Designing a minibinder against a Herbaspirillum hemerythrin-like protein

The target is a hemerythrin-like domain-containing protein from Herbaspirillum: MVPSADRVVSLAPSGDNPPLAQRIPALLAEMDAEHREVLESVAALAVVPPTQFAAAYGALVAQIEQGFREEEKMMDAIGYSEIRAHRRDHAELLALLHRLRPYLEDGNAPLADIVMGMIPAMLVRHMAGMDQALALALRMQGGAAERH

The starting binder has 93 residues: DEDEEDEEEEEKEEYREEADELNEEQFEILDDLLDGLDEGDDPEEAFEEARKKLKKLFEKIAKVRKKVVKDSPELYSFLMRRIRRFKERLKIR

A model of the two together, with the target as the first chain:
Amino acid sequence: MVPSADRVVSLAPSGDNPPLAQRIPALLAEMDAEHREVLESVAALAVVPPTQFAAAYGALVAQIEQGFREEEKMMDAIGYSEIRAHRRDHAELLALLHRLRPYLEDGNAPLADIVMGMIPAMLVRHMAGMDQALALALRMQGGAAERH
Amino acid sequence: DEDEEDEEEEEKEEYREEADELNEEQFEILDDLLDGLDEGDDPEEAFEEARKKLKKLFEKIAKVRKKVVKDSPELYSFLMRRIRRFKERLKIR
């Protein structure tokens, strides 16, 4: 005997209930907001006093890592075919960011200047490349019925 | 009628390839710099060599800028502002 629908399930109508297709616009907006927030943090990092750079850098790395975790949840949710390559790209960037930390904590201003010349372009490449491909996959999954 | 979409997809493929190449060069520059510092290289010489390589990368980024930002004006504006500030911080003329 299967338990009947008479038992109330605590799955009240919320953002957690909607079918995936209905959530896709919100996921795309969330990705855009995460990108904007990271880019704003990078811009702020470029103007922090040298004595604050290492701490601000660490906070940026943590922010990037959290954003990557959220992207990976999106990829899992849609069964994204390129998830392995995308996760590999995340891991490579994070490994580099973590390798840099001890040198920056020593108060190395020339290294900080080099880092600020490299990290923005690496982030833009990831966002414009791999994240754009993910955004396209999200749109296609949500828009397949609209084509005809 | 679909010709513009085909050209747009070829452009996206081109900028992704160029962006991937630039990304690998950036990793190489940093890895070489850090490896050298770990091995006792003179820091001043190591940083000057990295600055020279980074100058070349910014020139290459300009070649792909239109392709990189076609779908994201926000990323284009961010990248170009960072290029300007980077030149200022490294005193690249």

The site is a largely helical surface where the target's nonpolar L39, L96, L100, I114, M118 and M122 lie among charged R36, R99, D113 and R125. Three binder helices cover it. All structures and binding changes here come from computation, not measurement. Each round alters the template, meaning the best design so far, and is compared with it. Substituted positions are always the binder's.

Problem: What follows from L to I at position 75 and F to Y at position 78, both in helix 3?

Solution: Computed binding goes down, and the template stays. L75 rests against the target's M127 and A128, whereas I75 finds no lasting contact. Y78 still meets the target's L39. Isoleucine branches close to the backbone and may fit poorly, though the new hydroxyl could also contribute.

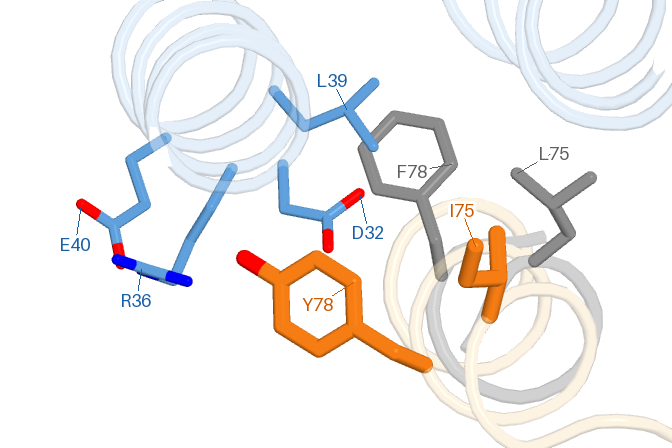
F to Y at 78 and L to I at 75 near target R36 and L39, with the old binder laid onto the new pose (old side chains gray, new orange, target residues blue). These views use one predicted model apiece and draw its polar contacts as dashes; only those that persist from model to model count as bonds in the text.

Problem: How does D to P at position 35 fare with L to F at position 75?

Solution: The pair is predicted to be strongly deleterious and is dropped. P35 gives up a salt bridge to the target's R99, and F75 loses leucine's packing. The binder shifts, also breaking its E74 salt bridge to the target's R36. Proline lacks a backbone amide hydrogen and may disturb helix 1.

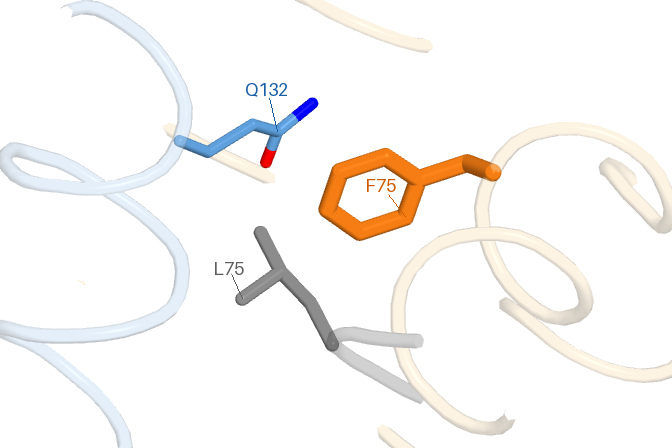
L to F at 75 near target Q132, with the old binder laid onto the new pose.

Problem: What about Q to F at position 26 and F to M at position 78?

Solution: The variant underperforms badly in silico and is discarded. In the template, Q26 of helix 1 lies against the target's M118 and M122, and F78 against L39. The variant cannot be placed reliably, so contacts do not explain the loss.

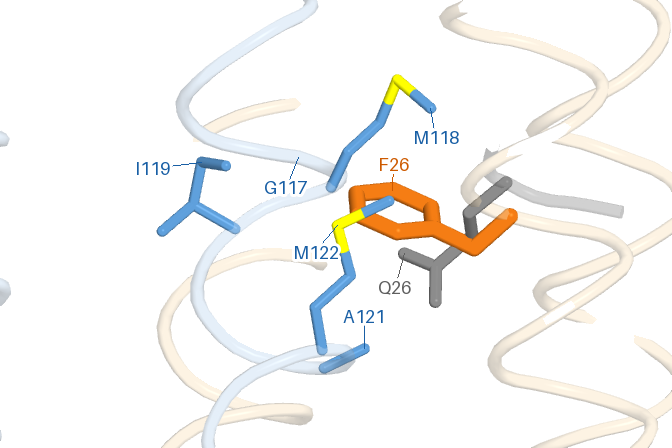
Q to F at 26 near target M118 and M122, with the variant laid onto the earlier pose.

Problem: What happens with D to Y at position 20 and L to K at position 34?

Solution: Computed binding falls sharply, so neither is kept. D20 pairs with the target's R125, while L34 nestles against R99, L100 and Y103. The new arrangement is uncertain, but removing an acid beside one arginine and adding a positive charge beside another could both be costly.

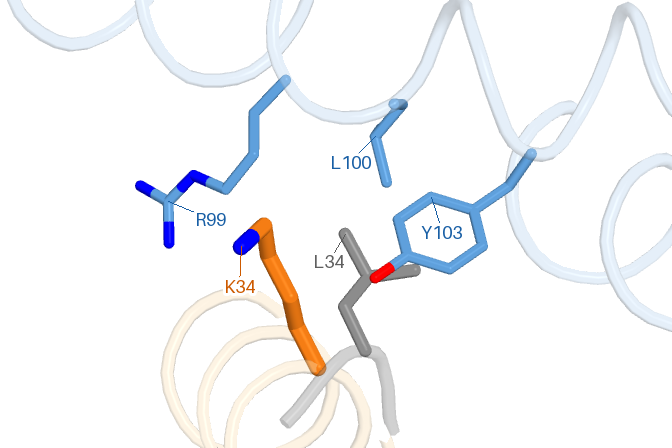
L to K at 34 with target R99, L100 and Y103.

Problem: How does the binder respond to A to P at position 19 and D to E at position 35?

Solution: It is predicted to bind far more weakly, and the template stands. A19 only grazes the target's R125, and D35 pairs with R99. No trustworthy pose emerges. Since glutamate preserves the charge, proline within helix 1 is the likelier culprit, though it is not tested alone.

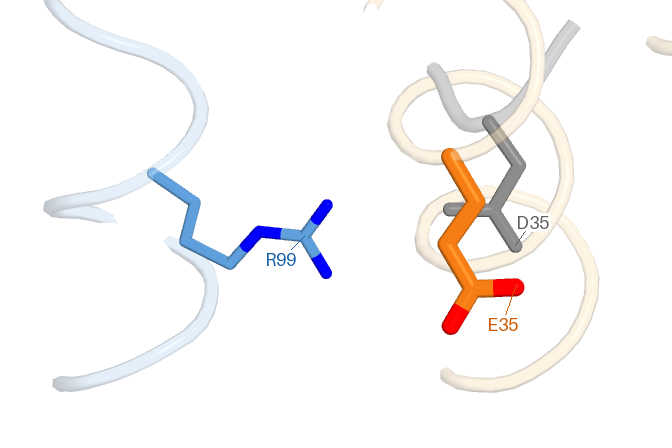
D to E at 35 with target R99.

Problem: What comes of D to N at position 35 and I to Y at position 61?

Solution: Computed binding drops steeply, and both are set aside. N35 trades the salt bridge to the target's R99 for a hydrogen bond. In helix 2, Y61 presses on the target's A121, which isoleucine hardly reaches. Lost charge or a crowded ring may outweigh that added contact.

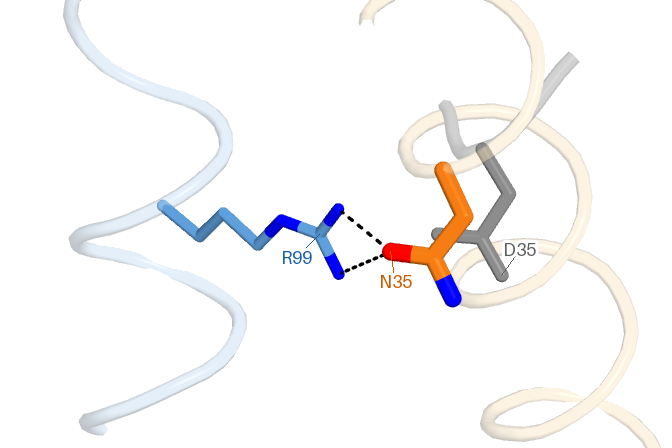
D to N at 35 with target R99.

Problem: What is the effect of Q to M at position 26 and L to Q at position 37?

Solution: The variant outperforms in silico and becomes the template. M26 keeps glutamine's contacts with the target's M118 and M122 and adds A121. Q37 only brushes Y103 and N108, where leucine had no steady partner. A flexible nonpolar chain plausibly suits the methionine patch, although the substitutions are not separated.

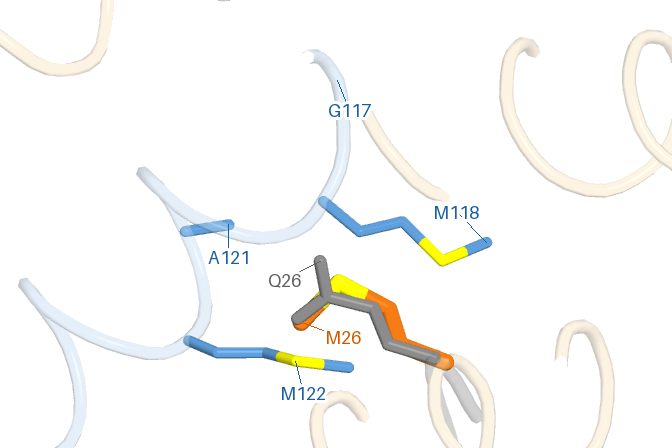
Q to M at 26 with target M118, A121 and M122.

Problem: Where do L to I at position 33 and L to A at position 34 lead?

Solution: The binder is predicted to bind more weakly, so both leucines remain. Either residue at 33 touches the target's I114. A34, however, reaches only R99, whereas L34 also covers L100, Y103 and L111. The shorter side chain probably leaves a gap that polar contacts gained elsewhere cannot offset.

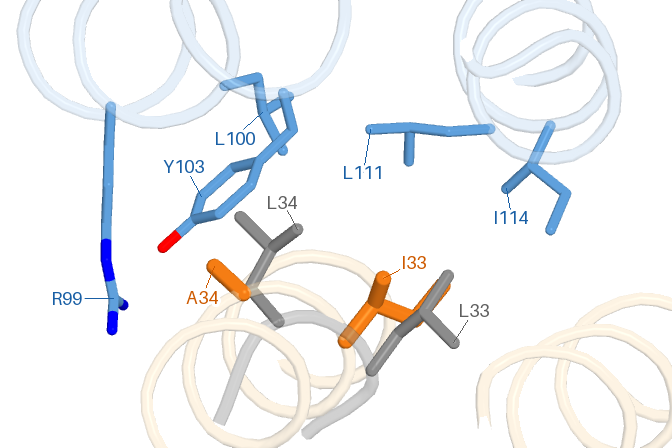
L to A at 34 and L to I at 33 with target R99, L100, Y103, L111 and I114.

Problem: What results from A to W at position 19 and L to Y at position 30?

Solution: Computed binding goes down a long way, and the pair is rejected. The binder adopts a different pose. Y30 leaves leucine's place on the target's L96 and M118 for H35, L39, V124 and M127, while W19 lands on A43, A44 and V47. The move suggests that the original fit cannot accommodate one or both rings.

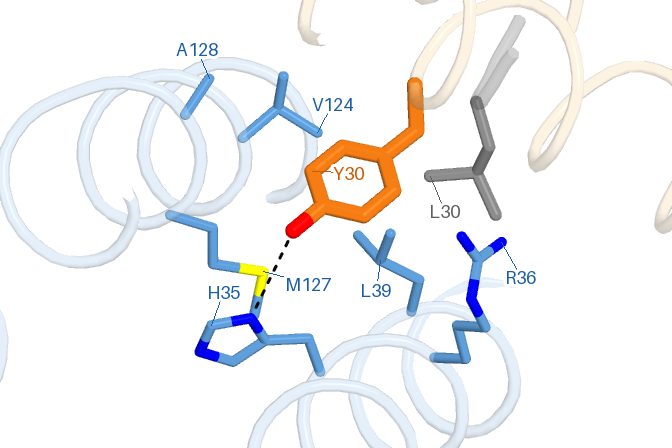
L to Y at 30 near target H35, L39, V124 and M127, with the old binder laid onto the new pose.

Problem: And if L to Y at position 30 comes with D to A at position 31?

Solution: This combination underperforms by a wide margin in silico and is not retained. Its placement is unreliable. Alanine cannot form D31's salt bridge to the target's R99, and tyrosine may be too large and polar for leucine's seat on L96 and M118, consistent with the previous round.

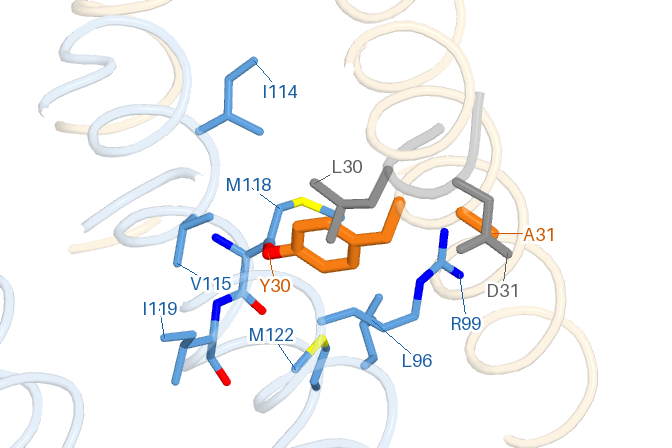
L to Y at 30 and D to A at 31 with target L96, R99 and M118.

Problem: How do L to W at position 34 and Q to V at position 37 perform?

Solution: They are predicted to be highly deleterious, leaving the template unchanged. W34 retains the target's R99, L100 and Y103 but loses L111, and V37 merely skims Y103. The binder shifts, and its D31 parts from R99. Tryptophan's bulk may push helix 1 out of position.

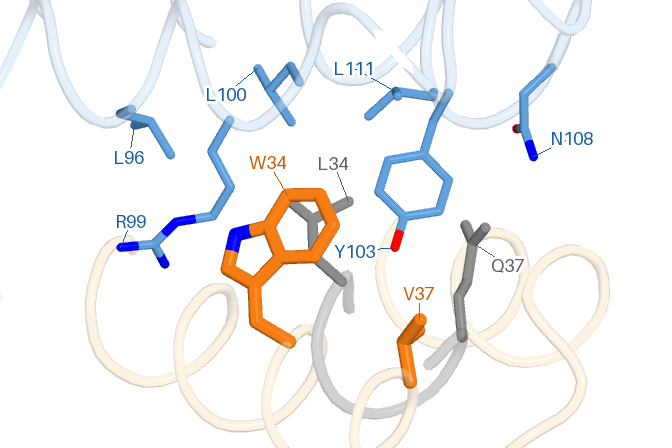
L to W at 34 and Q to V at 37 with target R99, L100, Y103 and L111.

Problem: What do R to F at position 65 and F to A at position 78 do?

Solution: The pair is predicted to be neutral and is not adopted. In helix 2, F65 exchanges arginine's hydrogen bond to the backbone of the target's A121 for packing on that residue, and still contacts R125. A78 keeps L39 but loses V42 and P120. A gain and a loss may be cancelling.

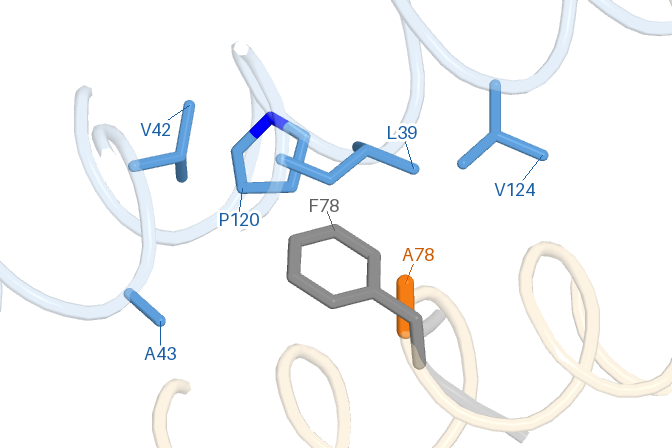
F to A at 78 with target L39, V42 and P120.

Problem: What if R to F at position 65 accompanies R to K at position 89?

Solution: Computed binding goes up, making this the new template. F65 again lies on the target's A121 and R125, and K89 preserves the salt bridge to D113. The binder's D38 and E74 regain salt bridges to R99 and R36. Replacing a positive charge beside R125 with a flat ring may help, but lysine could share the credit.

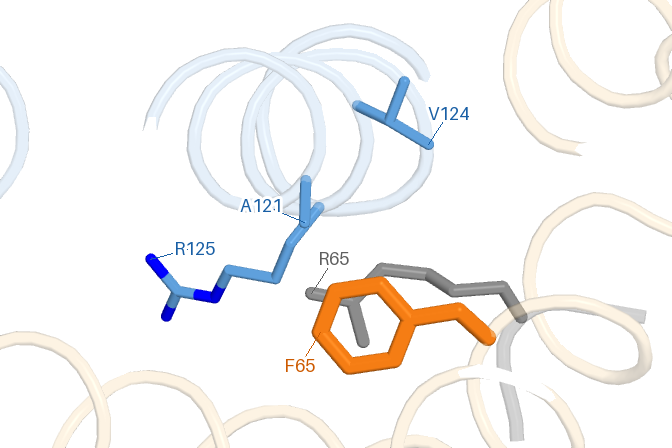
R to F at 65 with target A121, V124 and R125.

Problem: What follows from F to L at position 65 and F to A at position 78?

Solution: The variant underperforms in silico, so both phenylalanines stay. L65 holds the target's A121 and R125 and adds V124, but A78 surrenders V42, P120 and V124, keeping only L39. That lost nonpolar packing is the more apparent cost.

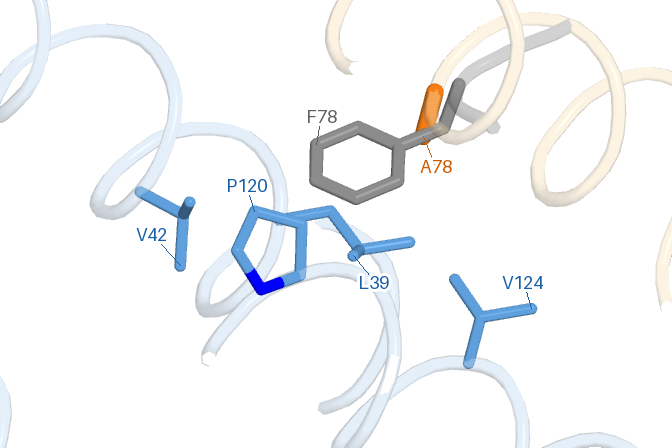
F to A at 78 with target L39, V42, P120 and V124.

Problem: How does Q to L at position 37 fare with F to Y at position 47?

Solution: The binder is predicted to bind more tightly, and both are carried forward. L37 restores the starting residue and, like glutamine, contacts the target's Y103. Y47 in helix 2 keeps the ring's packing on N108, P110, L111 and I114 and adds a hydrogen bond to N108. That bond is a plausible, though not isolated, source of the gain.

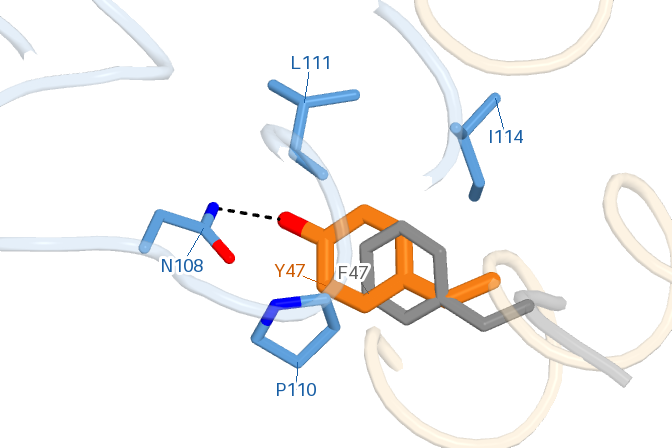
F to Y at 47 with target N108, P110, L111 and I114.

This last template is the best design overall, with a confidently modelled interface and computed binding far above the start: DEDEEDEEEEEKEEYREEADELNEEMFEILDDLLDGLDEGDDPEEAYEEARKKLKKLFEKIAKVFKKVVKDSPELYSFLMRRIRRFKEKLKIR

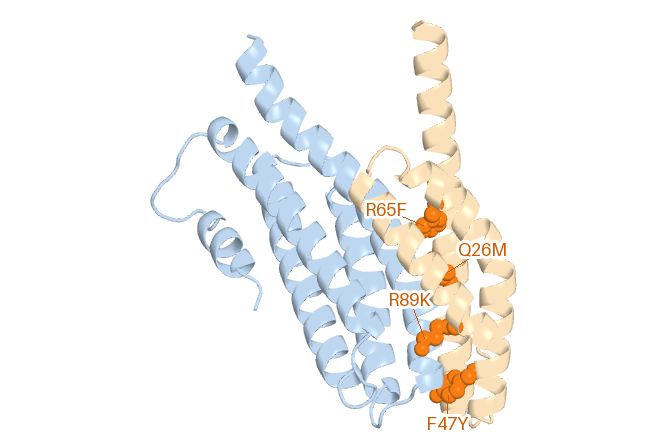
The whole final complex, target pale blue and binder pale orange, with side chains that differ from the start as orange spheres.

The predictions favor a closely fitted nonpolar core on helix 1: flexible M26 and aromatic F27 over the target's M122 and its neighbors, with leucines at 30 and 34 across L96, L100, Y103 and M118. On helix 2 they favor rings, with Y47 bonding to the target's N108 and F65 against A121 and R125. On helix 3 they favor L75 by the target's M127 and A128, and F78 over L39, V42 and P120.

Around this core, the preferred designs match charges. The binder's D31, D35 and D38 meet R99, D20 meets R125, E74 meets R36, and K89 meets D113.

Substitutions always come in pairs here, so individual preferences remain inferences. With that caution, the predictions argue against proline in helix 1, removing the acids that face arginines, tyrosine at 30, a smaller, bulkier or charged residue at 34, isoleucine or phenylalanine at 75, and alanine at 78.